Engineer: The target is the uncharacterized protein YDL144C from Saccharomyces cerevisiae: MSRILVIGAGGVGVITALSLWLKKESDVSLVVRSDYDRVLKHGYTIESCDYGRLEGWRPHHIYSSVEDAASAADNQGYNYIVVTTKNIIDGPVNSRVSNIIRPVLEKNKELHGPQLTTHILLVQNGIDIEKEIWAEFPREQYRYTVLSGIQLIGSTKIGSGHISQVGQDHLSCGAFDPQDAAAIQAANDFVRMYSNEGQNFVEFDPRVRYSRWKKLLYNAAINTSTALVGLDVPRCLEFGVNKKSTEIEVFHPAMREIIAIAASEGIIIEEEFITMFTEITRKKVFKPSMCVDCEKGQLMELEVILGNPIRIAKRNGVATPTLSILYNLLVLVQAKLKERKGLLKFDEKTATLVDE

The starting nanobody, numbered sequentially along its chain, is: QLQLVESGGGLVQAGGSLRLSCTASGSTYAMGWFRQGPGKEREFVAVISGSGGKTYYADSVKGRFTISRDNAKNTLYLQMNSLKSEDTAVYYCAKDTYESGWYTFDYWGKGTRVTVSS

This is the structural model for those sequences.
């Protein structure tokens, strides 16, 4: 029986834990921060289009922190660490994924040495998200794999301990290193453990890099634009000049730039996906996740969605005029959010930043 | 140890054609061509998938250049037609072996010089 630690108890994390729990093949632990006391006493109320209504639900274990999960007296080592938090690499240092997972990796190593391979599943947006893990945890000292989870789900925390899932769960899971047999096996095992007899859709992803670059067409063009202006997708499209300028002058050029960058990395994405991604939410009045994060006053996944591809483009000699404008404007929005959170201070007397 | 050897560069008049070759040793996935003109930074030219079924070209060469590969010979080609003076550059072959996991193109050749005279 696999021991699974899910980190992040937003809409995605709770549904992930529920799906694994329902399969009855895993020992499921969930890190629940602000809602810990509420969930401990009353459990979750879940309204799910896939799994129905549940009241008072808990996974097998809940913890208030990753450190508590790692130091628990009955901890026998986790086979999987599933990270569902936002990846804010320009945020606080202790929010970096490597720092978040370190207590579990160290405890697994202490308990089992080289006999337990830890499977780290990153269910986060963006590209190059695995590189921090490889940089911070040398393979000579740690036994682990890094897996990619691309999740398309409409699941939201609507209150303390209350989750609403209105969009069907689609998960694609694969290995970042397609030549790592242990990672491939672990990804296939996770697909099996996550699958719930047609209630959800989950598949093995043999081409993780392709899939992440393809999804970036939507994230880098549409999530970013909607976040910048505070509008849902239909409004962005309808409010454009002649009802066309947003897609013709913003969405499509941004997506073409992403395709060019991916090509310079050896990944060829078909141009028909530009139309596909422009159309899939044209008639759906909702705000993409980056727009929602920004409106809640939360930091955006700006670097993994825009910063990383732009840096690749500069290295490879690919022009990104549209992405660069979006990125630089969103850097200002992110700084505004940081200032409001006390993570950035501006001295109005000198008109300069205070040392961080 | 050389993993990529380019050939086929030279002097050609504007409007002419050249074919570049790159012989690889070892495993390959995607392969591509980059170039660096005088006083300029290196720029992407074209890429071909491991199977050879998919290609992508920079706008500056689209319609004039054709990338292809022969997997039996582990060789990459770039057919350059309708050459212009701005195509003057050192052309580099690159391959993806997926060894490091950090970058797509891990190995690079030493380059072959193409000079297009007016």

Analyst: All structures here are computer models, and all binding effects are predicted from them rather than measured.

Engineer: What does T55I+Y56L+D96Q+Y98I do? Binder Y56 rests on target I259, A260 and A263, Y98 on target P178, and T55 grazes target I268, while D96 has no lasting partner.

Analyst: It is predicted to be damaging, so the start remains the running best. The binder has no reliable placement. Losing two aromatic rings may remove useful packing, but no single swap can be blamed.

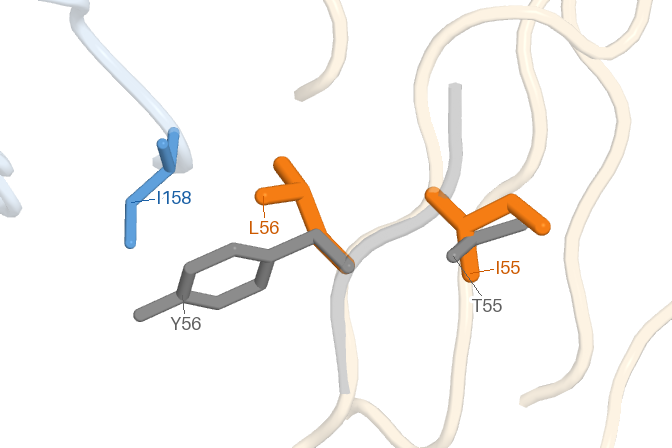
Y56L+T55I near target I158, with the old binder overlaid on the new pose, old side chains gray, new ones orange and target residues blue. Throughout, dashed lines are the polar contacts of just the one model drawn; the description keeps to bonds found in a majority of the models.

Engineer: What about K95A+D96P+T97D+E99S+T104S? Binder T104 hydrogen-bonds to target R209 and E265, T97 brushes target Q179, and the others make no consistent contact.

Analyst: That is a predicted gain and becomes the running best. S104 only skims R209 and E265, and the other new residues have no stable partners, so the contacts don't explain it. Proline might favorably restrict the loop's shape.

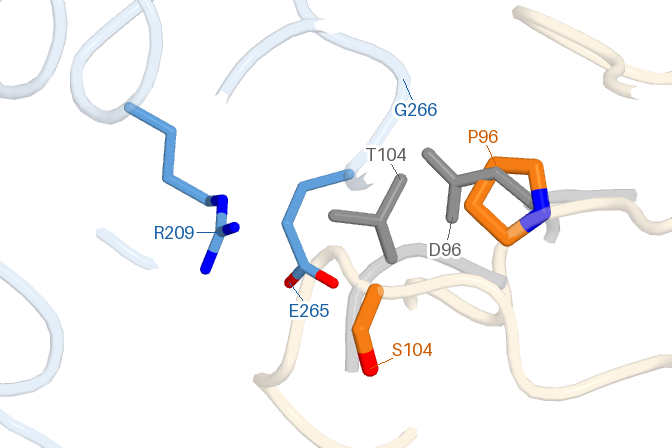
T104S+D96P with target R209, E265 and G266.

Engineer: From there, how does P96E+D97G fare? Neither old residue holds on to the target.

Analyst: The modelled interaction gets much weaker, and both swaps are dropped. No dependable binding arrangement emerges. Removing proline and adding glycine generally loosens a loop, but there are no contacts to establish a cause.

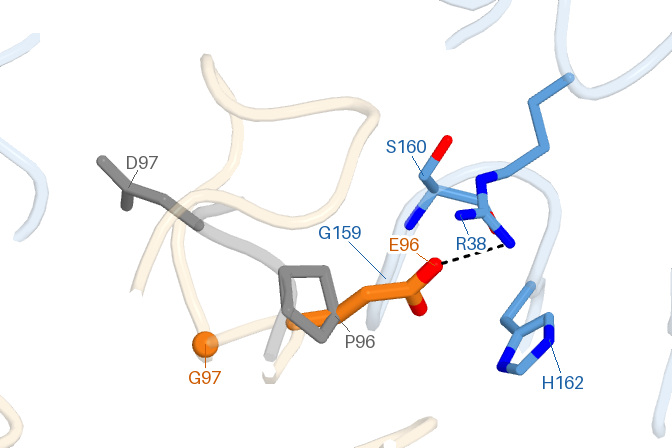
P96E+D97G near target R38, G159, S160 and H162, with the old binder overlaid on the new pose.

Engineer: And A58V+P96E+D97T? Binder A58, like P96 and D97, lacks a regular target partner.

Analyst: This is a large predicted loss, leaving the running best unchanged. The binder's position is again uncertain. P96E is shared with the previous step, but neither step isolates it.

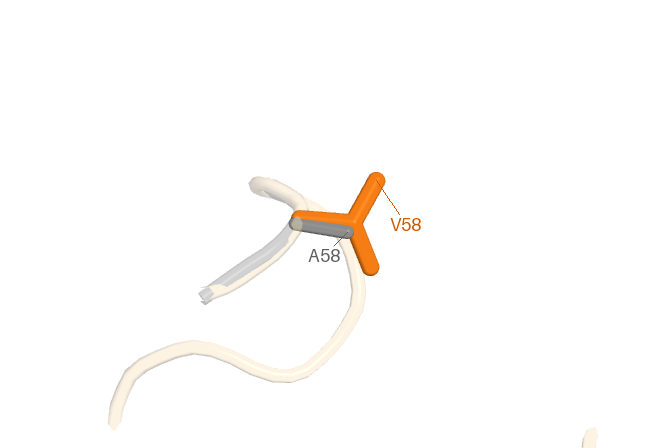
A58V, with the old binder overlaid on the new pose and no target residue close enough to draw.

Engineer: What happens with A58V+P96E+D97G, at the same three noncontacting positions?

Analyst: It is predicted to be advantageous, and all three swaps carry forward. Binder E96 forms a salt bridge with target R209, and G97 lightly meets target Q179. This design differs from step three only by V58, and from step four only by glycine instead of threonine at 97, so both matter in this combination. V58 has no persistent target contact and may act through the framework, while glycine may let the loop position E96.

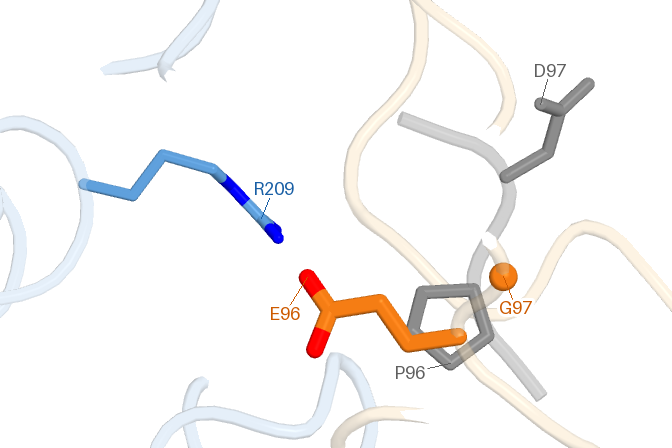
P96E+D97G with target R209.

Engineer: Next comes E96Y+S100E. Binder E96 has that salt bridge, and S100 grazes target R139 and D177.

Analyst: It is expected to be a weaker binder, though with some doubt, and isn't kept. Y96 hydrogen-bonds to R209, and E100 lies against R139 in a salt bridge. Binder Y98, G101 and Y103 gain contacts, while F34, W102 and F105 lose theirs with target N316, K131 and S264, respectively. Those losses may outweigh the additions.

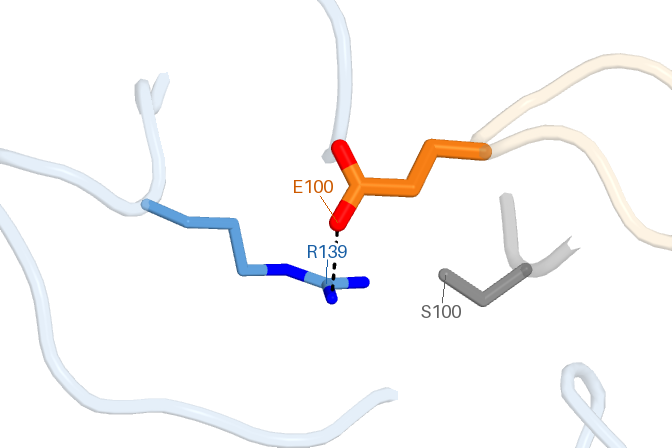
S100E with target R139, the old binder overlaid on the new pose.

Engineer: How about S100E+S104T? Binder S100 has those same faint contacts, and S104 skims target R209 and E265.

Analyst: The pair is predicted to be tolerated, with no clear change, so the running best stands. E100 only brushes target W134, and T104 doesn't recover its original hydrogen bonds. Binder F44 adds a backbone hydrogen bond with target G317. Neither swapped side chain seems to contribute much here.

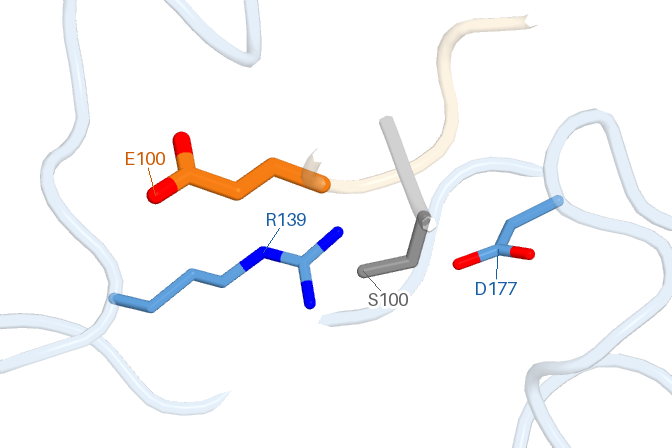
S100E with target R139 and D177.

Engineer: What does G101S do alone? Binder G101 sits at the edge of target W134 and D177.

Analyst: The modelled interaction stays about the same, and glycine is retained. S101 still grazes W134. Binder S100 gains a hydrogen bond to target D177 and packing against D177 and Q179, while binder W102 leaves target K131. These shifts may cancel out.

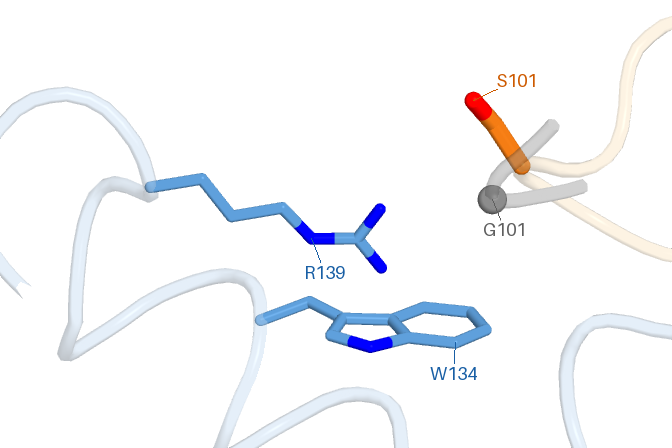
G101S with target W134 and R139.

Engineer: And E96R+S100E? Binder E96 pairs with target R209, while S100 is marginally in touch with target R139 and D177.

Analyst: The modelled interaction gets stronger, making this the running best. R96 puts a positive charge near R209, normally unfavorable, but hydrogen-bonds to the backbone of target G266. E100 just reaches R139. Binder W102 moves from target K131 to P178 and gains a backbone hydrogen bond to R209, while binder Y103 takes over K131.

Step six differs only in having tyrosine at 96, so arginine is favored over tyrosine in this setting. Its reach to the target backbone, together with the rearranged aromatics, may outweigh the repulsion.

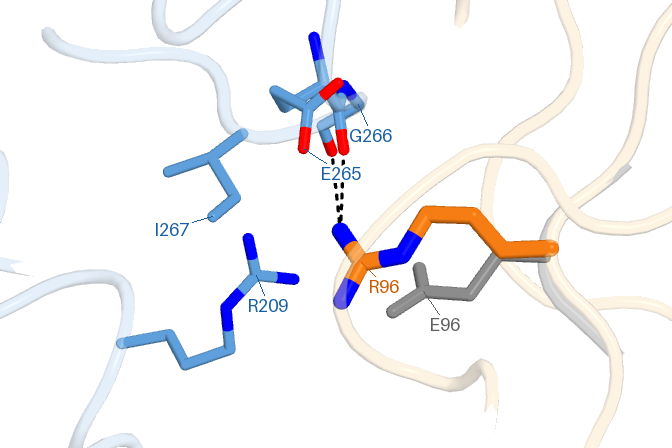
E96R with target R209, E265, G266 and I267.

Engineer: What follows from R96E+G101N? Binder R96 bonds to target G266 near R209, and G101 now has no regular partner.

Analyst: A large predicted loss follows, and neither swap is kept. E96 restores the R209 salt bridge, and N101 brushes target W134, R139 and D177. Despite new hydrogen bonds from binder Y98 and Y103, the aromatic rearrangement reverses: W102 returns to target K131, giving up P178 and its bond to R209, and Y103 loses K131. That reversal could be costly, as could replacing a flexible glycine, but this step doesn't separate the swaps.

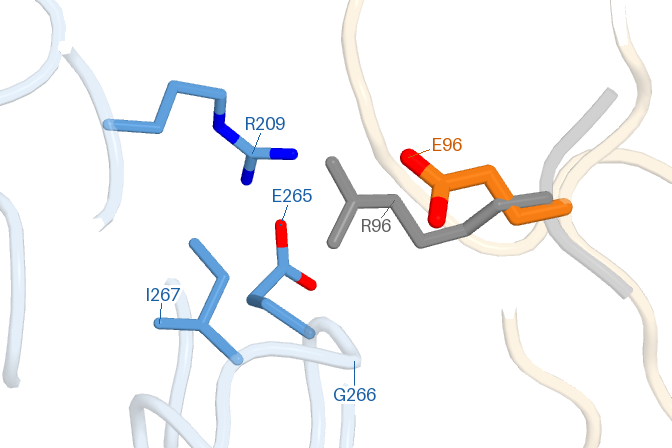
R96E with target R209, E265, G266 and I267.

Engineer: Suppose the aromatics trade places, W102Y+Y103W. Binder W102 lies against target P178 and R209, and Y103 against target E130, K131, W134 and R209. Both hydrogen-bond to R209 through their backbones.

Analyst: The exchange is predicted to be damaging and is set aside. Y102 makes no lasting contact. W103 keeps W134 and R209 and reaches target F176, D177 and P178, but leaves E130 and K131. Binder Y98 and E100 gain backbone hydrogen bonds to target Q179, though E100 also nears the similarly charged D177. One engaged ring apparently cannot replace two.

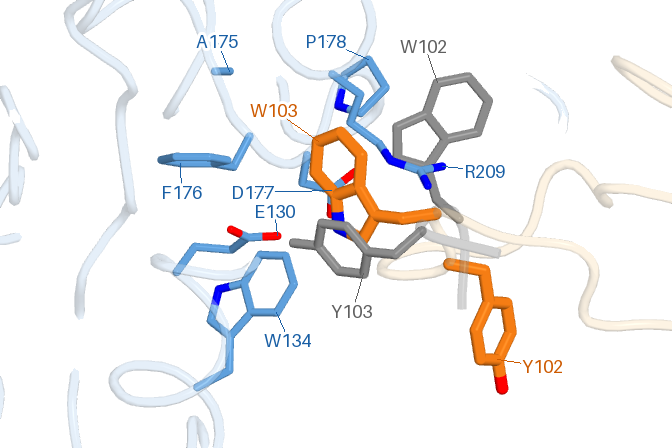
Y103W+W102Y with target E130, W134, A175, F176, D177, P178 and R209.

Engineer: What about I48T+Y56K+Y103A? Binder I48 grazes target I268, Y56 covers target I259, A260 and A263, and Y103 spans target E130, K131, W134 and R209.

Analyst: This is expected to be a much weaker binder, so the running best holds. It cannot be placed reliably on the target. Lysine brings charge to a nonpolar patch, and alanine removes a well-connected ring. Either could hurt, as could the more polar T48.

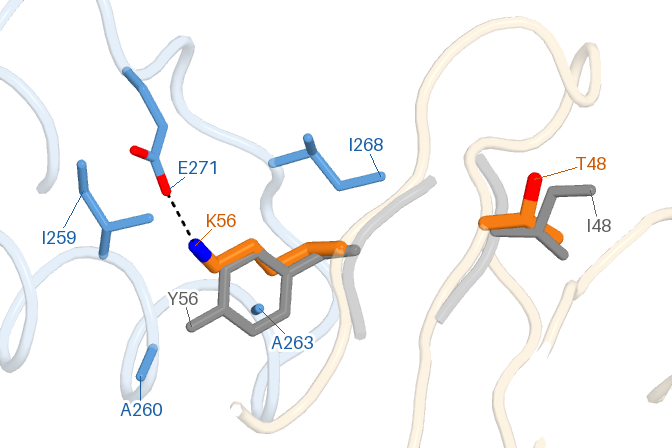
Y56K+I48T with target I259, A260, A263, I268 and E271.

Engineer: How does R96E+W102Y+Y103W fare? Binder R96 bonds to target G266, while W102 and Y103 share target R209 and cover P178 and the helix around K131.

Analyst: It gives a predicted loss and isn't carried forward. E96 forms its salt bridge with R209. Y102 meets target K131 and W134 and bonds to the K131 backbone, while W103 meets target P178, Q179 and R209, keeping its backbone bond. Binder Y98 adds hydrogen bonds to target R139 and D177. Both rings are engaged this time, so the contacts don't readily explain the loss, and an idle ring can't be the exchange's whole story.

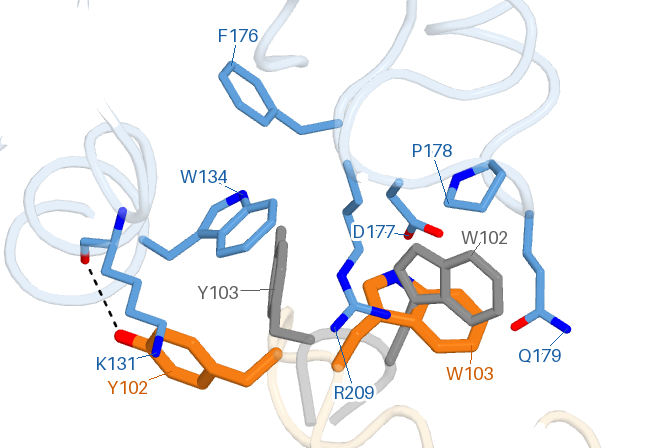
Y103W+W102Y with target K131, W134, F176, D177, P178, Q179 and R209.

Engineer: And S49T? Binder S49 makes only glancing contact with target I268.

Analyst: The modelled interaction gets weaker, so serine stays. T49 and binder Y56 now settle against I268, and binder Y98 and S99 gain backbone hydrogen bonds to target Q179, but binder A30 loses target G266. The extra methyl group may nudge the binder into a poorer overall fit despite the added contacts.

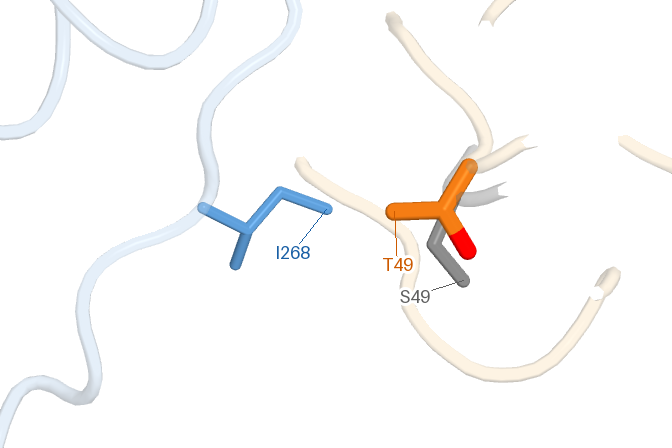
S49T with target I268.

Engineer: Which design comes out best overall?

Analyst: The one from step nine, carrying A58V+K95A+D96R+T97G+E99S+S100E+T104S relative to the start. It is expected to be a much stronger binder than the starting nanobody, with moderate confidence in its modelled interface: QLQLVESGGGLVQAGGSLRLSCTASGSTYAMGWFRQGPGKEREFVAVISGSGGKTYYVDSVKGRFTISRDNAKNTLYLQMNSLKSEDTAVYYCAARGYSEGWYSFDYWGKGTRVTVSS

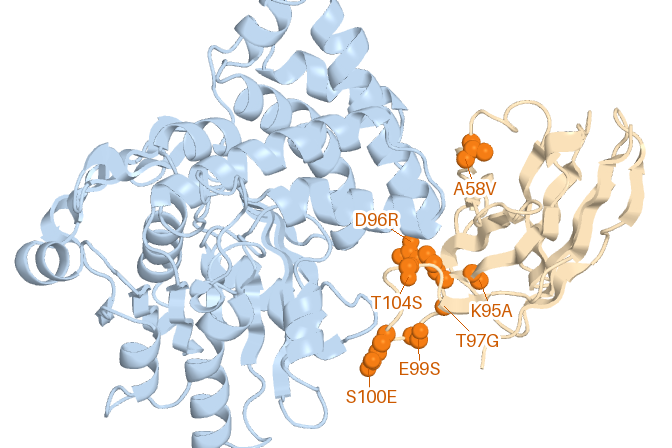
The whole final complex, with the target pale blue, the binder pale orange and side chains that differ from the start as orange spheres.

Engineer: What does this target want from a binder?

Analyst: The predictions favor aromatic and nonpolar cover for the target stretch from I259 to I268, supplied by binder A30, F44, V47, Y56 and F105. Alongside, binder F34, E43 and F44 meet target N316 to V318, and positively charged binder K54 pairs with target E270. Most of these positions are never varied, so their support comes from modelled contacts alone.

In the binder's long loop, the predictions favor arginine at 96 reaching the backbone of target G266, tryptophan at 102 against target P178 and R209, and tyrosine at 103 against target E130, K131 and W134. Binder V58 and G97 are favored together, at least alongside E96, while the swaps S100E+S104T and G101S make little difference in that setting.

They disfavor exchanging the rings at 102 and 103, threonine at 49, and combinations that remove Y56. An added salt bridge or extra contact does not by itself bring a predicted gain, and seems to help only when the surrounding packing also fits.